The target was the GAIN-B domain of mouse cadherin EGF LAG seven-pass G-type receptor 2: ETTVILPESVFREMPSMVRSAGPGEAQETEELARRQRRHPELSQGEAVASVIIYHTLAGLLPHNYDPDKRSLRVPKRPVINTPVVSISVHDDEELLPRALDKPVTVQFRLLETEERTKPICVFWNHSILVSGTGGWSARGCEVVFRNESHVSCQCNHMTSFAVLMDMSRRE

The starting design was a 70-residue minibinder: SRYSYLVTRNPDGTLSFDLPRDVEKPRFSRKTMRMMRRLGRRLPGYPAGPDDDFYLVRPNPDRPGTYTLN

Backbone model:
């Protein structure tokens, strides 16, 4: 089963810049009201978080991995051993850039529990141009828990996540 | 929403939610279909398909401090 932990701050609307004003600040308040009249929808943003779990996509994506220099271990036979979990915050069709005051956590149930070692929490980075479509990167993500059946990742961004593991040799 | 009981507000200012496998989904709204097409362009090879699971989490407008999961 997949568990997601998000900071509540991803759902806060941008506050109106209307400030409580004493008598000398009436002109500033009027200017803010004028801006809101031009963009009335900005005062009512509806942040929604969507989570998509792609159950078969990992088998279709390349395994190319862009090693982080902090890691001294690179999988010799890398496989993605989880669904891909994509997390976004949006208003209707518009992705909302939200600052995370705490990391996102995803607890993955592993697809294979045997002959899989060395988990790495990764995300799909479309800026890795080696294949022309992107690649897996561990930047900003860390493994924070692992047992025989689950791996938990903490990441400082909201993207599309998975767990990359080294396939143990068995013939 | 049917799954709001799966959302937990934590004391540290986070939300936890369990995402059940194989839950039947309601028919997708036009809004959800637009979002799927946009999200699909962020991964090579597709919009999400019928084997994938989709969840929307939002503040509950009728009960402040709570959230819905659909």

At the site, the binder's second strand paired with the target's backbone from Thr2 to Glu8, and its third strand with target Ala49 to Ile53. Its helix ran past the target's Asp92 to Leu95 loop and ended at a hydrophobic patch around target Tyr54, Leu57 and Trp124. All structures and binding outcomes here were computed, and none was measured.

In the first round, predicted affinity following K31R was maintained. The lysine on the binder's helix had rested against target Asp92, while arginine formed a salt bridge with it and also reached Glu93. That brought no clear benefit, and the start remained the running best.

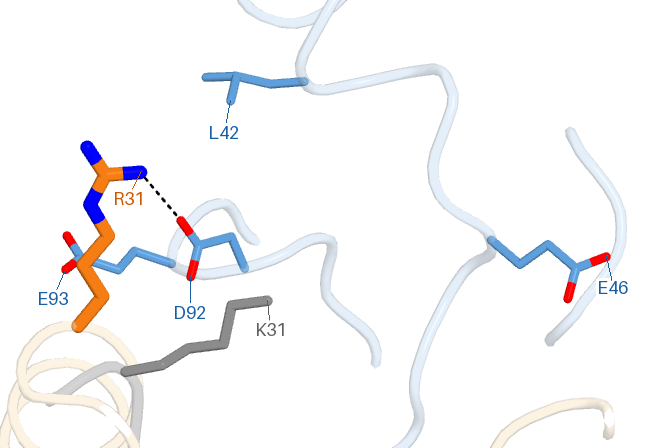
K31R, with the old side chain gray, the new one orange, and target residues including Asp92 and Glu93 blue. The close-ups each come from a single predicted structure, whose polar contacts are dashed; the text goes by what most predictions agree on, which may be fewer bonds.

With S16T+F17L+L39I, modelled binding improved slightly, giving a new running best. On the second strand, Thr16 met target Ile5, which serine had only grazed, and Leu17 kept phenylalanine's contacts with target Val4 and Leu6. On the helix, residue 39 switched from target Leu95 to Ile52. No single change could be credited.

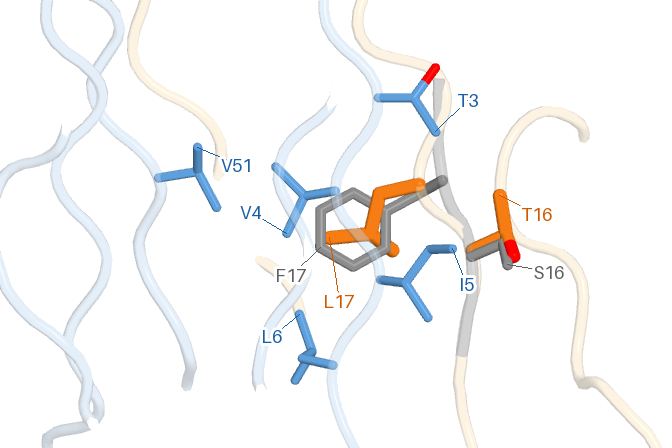
F17L and S16T beside target Val4, Ile5 and Leu6.

Introducing Y67F was predicted to leave binding intact, and it was not kept. This fourth-strand ring still lay against target Glu8 and Phe11 but lost its hydrogen bond to Glu8, suggesting that the hydroxyl was dispensable.

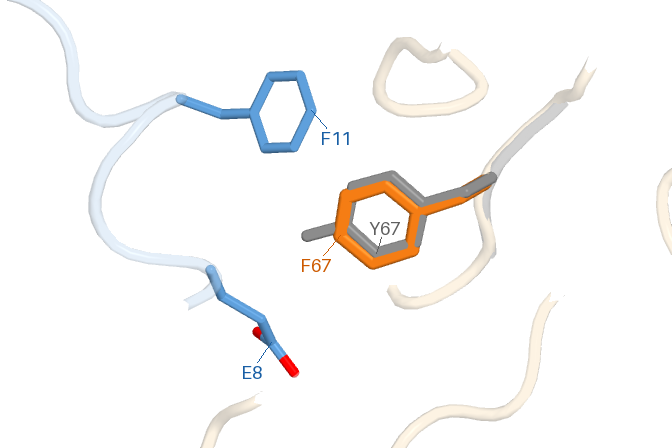
Y67F beside target Glu8 and Phe11.

K31N was expected to leave affinity unchanged and was set aside. Binder Lys31 now only brushed target Glu93, whereas asparagine hydrogen-bonded to target Glu41. Again, a new polar contact from this position seemed to count for little.

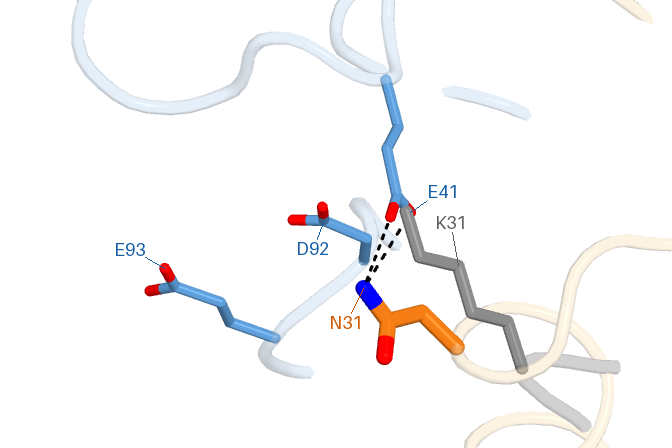
K31N with target Glu41, Asp92 and Glu93.

P44I left computed affinity higher and was carried forward. At the end of the binder's helix, proline had touched target Leu61 and Trp124. Isoleucine kept both and added Tyr54, Leu57 and Ser160, although binder Leu43 gave up target Leu57 and Trp124. The larger, branched side chain probably filled this hydrophobic patch more fully.

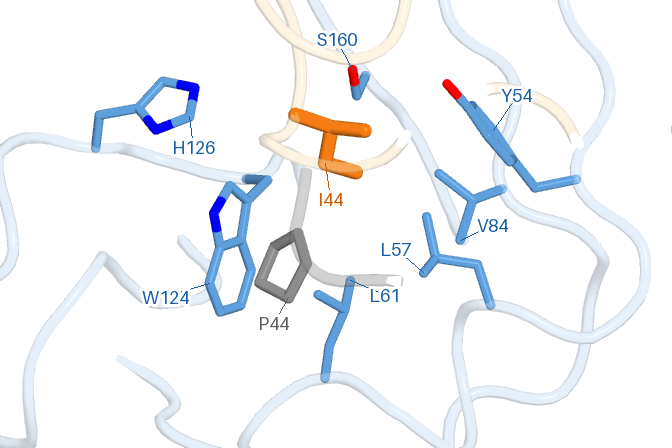
P44I among target Tyr54, Leu57, Leu61, Trp124 and Ser160, with the old binder laid onto the new pose.

Predicted affinity following Y55W increased slightly, and the change joined the running best. This third-strand residue kept its backbone hydrogen bond to target Val51 but lost contact with target Ile53, which binder Asp53 picked up. The contacts did not readily explain the gain.

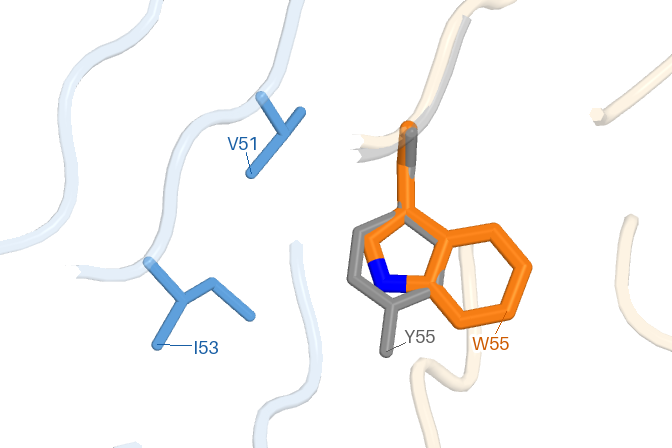
Y55W beside target Val51 and Ile53.

When K31R was tried on this newer background, modelled binding was unaffected. Arginine turned a glancing contact with target Asp92 into a salt bridge, perhaps too exposed to water to contribute much. Lysine stayed.

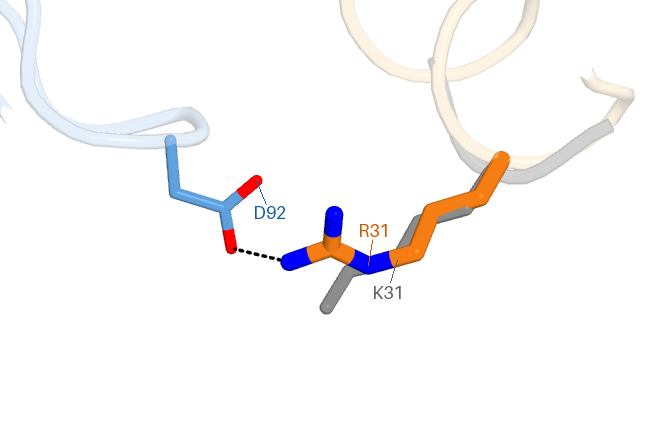
K31R beside target Asp92.

Introducing I39P was predicted to lower binding, and it was rejected. Binder Ile39 by now sat against target His90, Glu93 and Leu95, whereas proline made no lasting contact. Proline also lacks the backbone hydrogen that a helix needs, so it may have distorted the helix as well.

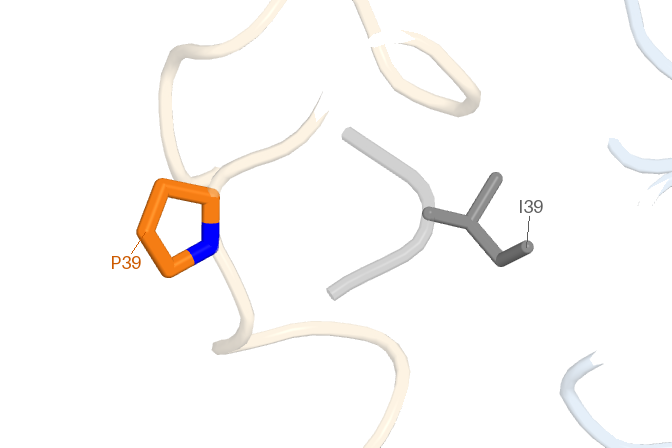
I39P, with the old binder laid onto the new pose and no target residue near enough to draw.

A48P was expected to raise affinity slightly and was adopted. In the loop after the binder's helix, alanine had only skimmed target Ile52 and Tyr54, while proline settled against Ile52. Its ring may have both added nonpolar contact and stiffened the loop.

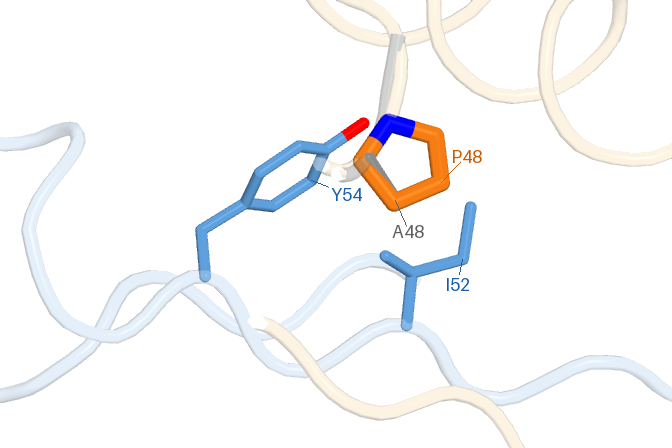
A48P beside target Ile52 and Tyr54.

Y46K left computed affinity where it was, so tyrosine stayed. In the same binder loop, lysine preserved the backbone hydrogen bond to target Tyr54 and the contact with Leu57, but lost Leu61. The aromatic ring appeared unnecessary here.

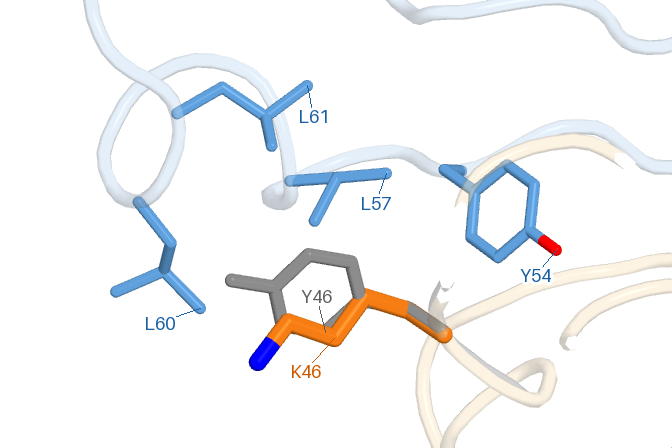
Y46K with target Tyr54, Leu57, Leu60 and Leu61.

Predicted affinity following D52L decreased, and aspartate was retained. Both side chains lay against target Tyr54 from the loop before the binder's third strand, but only aspartate could hydrogen-bond to the backbone of target His55. Losing that bond was the likely cost, even though binder Asp51 gained a backbone bond to the same histidine.

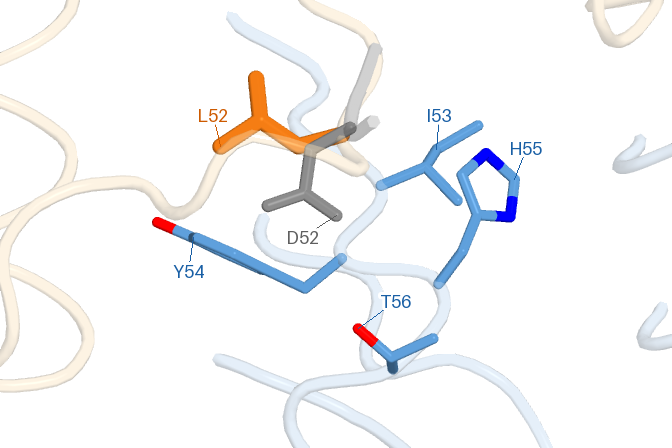
D52L beside target Tyr54 and His55.

With G40A, modelled binding was unaffected, and glycine stayed. Either residue at this position in the binder's helix made only marginal contact with target Ile52 and Tyr54, so the added methyl apparently found little to engage.

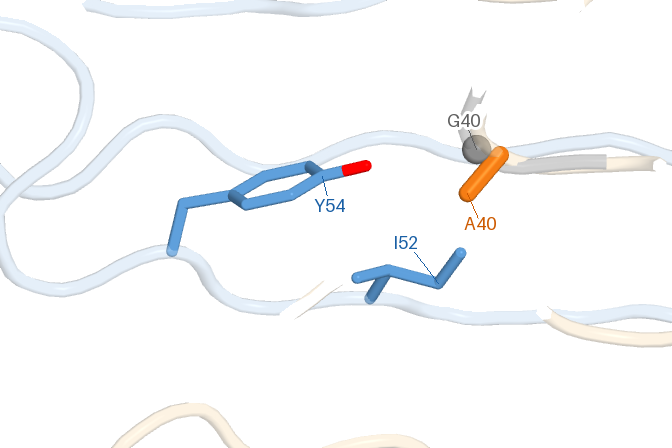
G40A near target Ile52 and Tyr54.

Introducing F54I was predicted to leave binding intact, and it was not adopted. On the third strand, phenylalanine had leaned on target Ile52, while isoleucine merely grazed target Val51. The ring's contact seemed expendable.

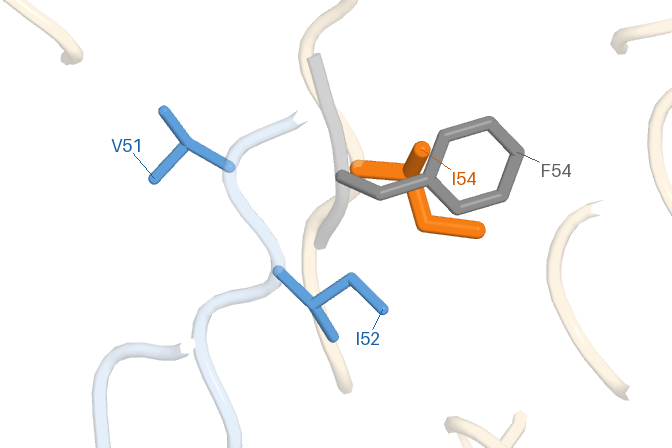
F54I beside target Val51 and Ile52.

R34K was expected to leave affinity unchanged, and arginine remained. Both side chains scarcely reached target Glu93 from the binder's helix, consistent with a peripheral position that tolerated a swap of like charges.

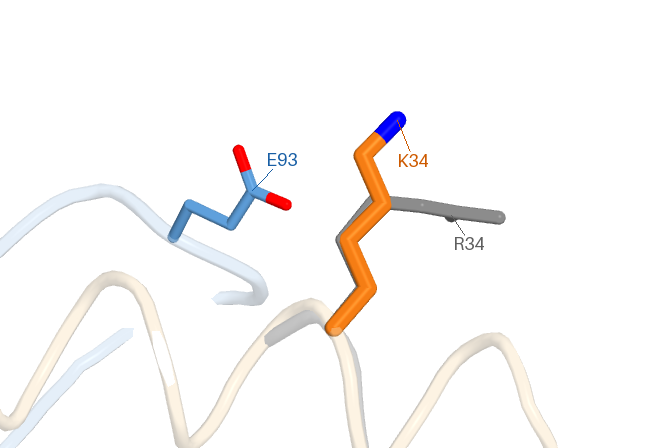
R34K near target Glu93.

W55V left computed affinity lower and was rejected. Valine kept the backbone bond to target Val51 and even added side-chain contact with it, so its own contacts did not explain the drop. A large aromatic residue here may have supported the binder's fold or its seating on the target.

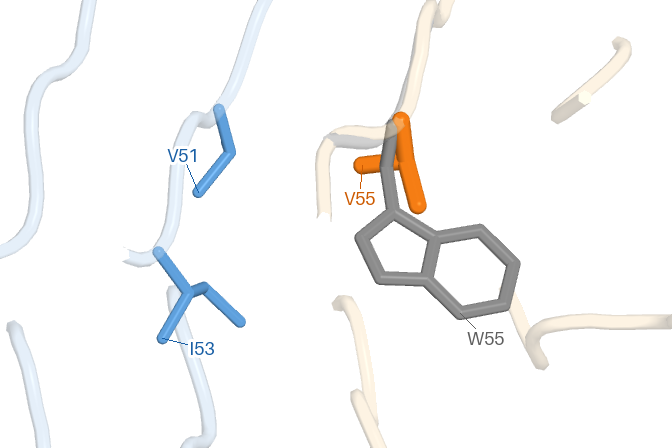
W55V beside target Val51 and Ile53.

Predicted affinity following R21Y was maintained. The arginine in this binder loop had hydrogen-bonded to target His55. Tyrosine bonded to target Thr2 instead and spread across Glu1, Thr2, Ile53 and His55. The wider footprint brought no clear advantage and was not kept.

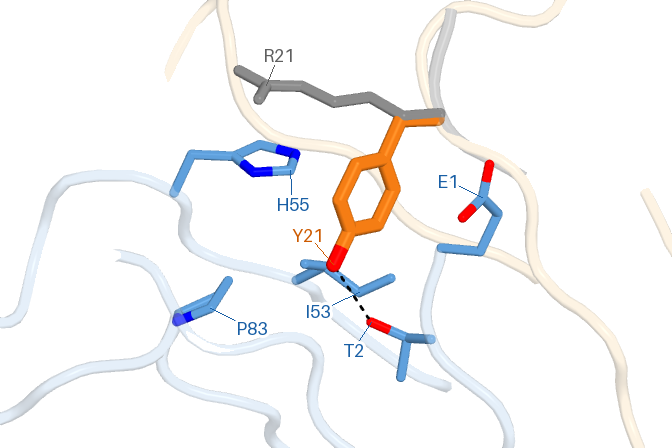
R21Y among target Glu1, Thr2, Ile53 and His55.

With L17I+R34H+V57W, modelled binding was unaffected, and the running best stood. Binder residue 17 shifted its side-chain contact from target Val4 to Leu6, residue 34 stayed at the fringe of target Glu93, and residue 57 lost target Phe11. Both strand positions kept their backbone bonds, which may explain the tolerance, though opposing effects could have cancelled.

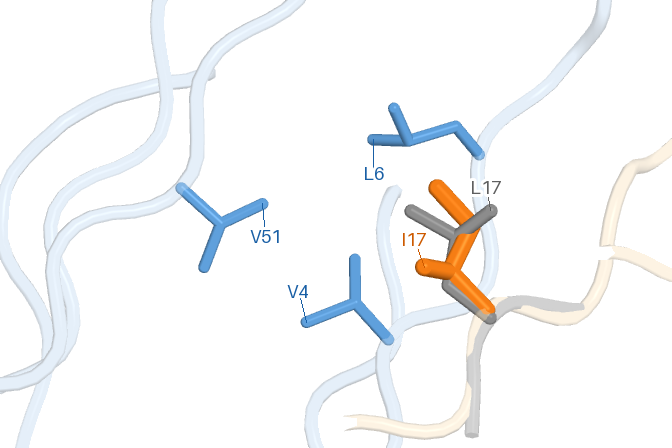
L17I beside target Val4, Leu6 and Val51.

Introducing I44L was predicted to leave binding intact, and isoleucine stayed. Leucine held on to target Tyr54, Leu57 and Trp124 and traded Leu61 and Ser160 for Val84. The patch seemed to accept either shape of bulky aliphatic side chain.

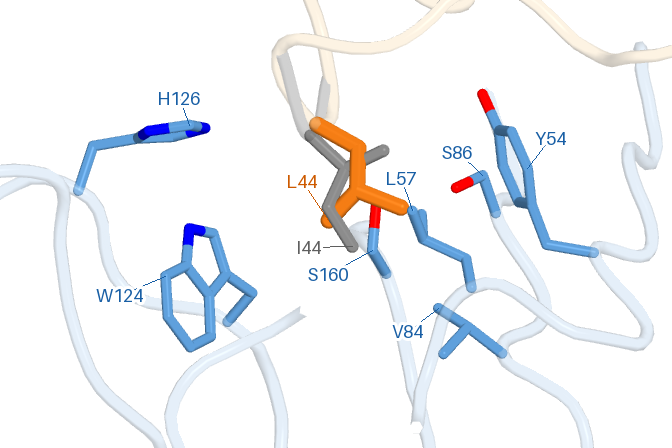
I44L among target Tyr54, Leu57, Val84 and Trp124.

L15F+P48Y+W55P was expected to lower affinity sharply and was rejected. On the second strand, Phe15 added side-chain contacts with target Leu6 and Phe11. Binder Tyr48 largely lost proline's hold on target Ile52, while binder Pro55 kept a backbone bond to target Val51 and lay against it. Proline suits strands poorly, and replacing Trp55 had already proved costly, so W55P was a plausible cause, but this round did not isolate it.

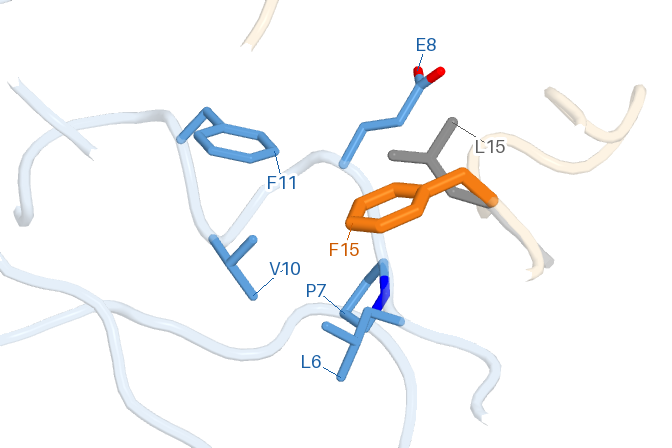
L15F beside target Leu6, Glu8 and Phe11.

The best design overall carried S16T+F17L+L39I+P44I+A48P+Y55W, had a confidently modelled interface, and ranked far above the start in predicted binding: SRYSYLVTRNPDGTLTLDLPRDVEKPRFSRKTMRMMRRIGRRLIGYPPGPDDDFWLVRPNPDRPGTYTLN

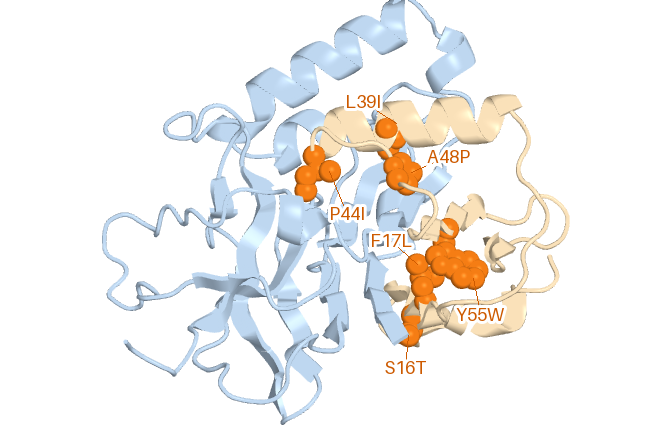
The final complex, with the target pale blue, the binder pale orange and the side chains that differ from the start as orange spheres.

Against this target, the predictions favored a binder that paired along two target strands, through the backbones of binder residues 13, 15, 17 and 19 on one side and 53, 55 and 57 on the other. The clearest side-chain gain came from a bulky aliphatic residue at binder position 44, isoleucine or leucine, facing target Tyr54, Leu57 and Trp124. They also favored aspartate at binder position 52 to meet the backbone of target His55, a large aromatic at 55 with tryptophan slightly ahead of tyrosine, and, modestly, proline at 48. Binder Thr16, Leu17 and Ile39 were supported as a small gain only as a group.

Changes at binder positions 21, 31, 34, 40, 46, 54 and 67 made little predicted difference, even when they added a salt bridge or hydrogen bond. The predictions argued against proline within the helix at 39, leucine in place of Asp52, valine at 55, and the combination L15F+P48Y+W55P.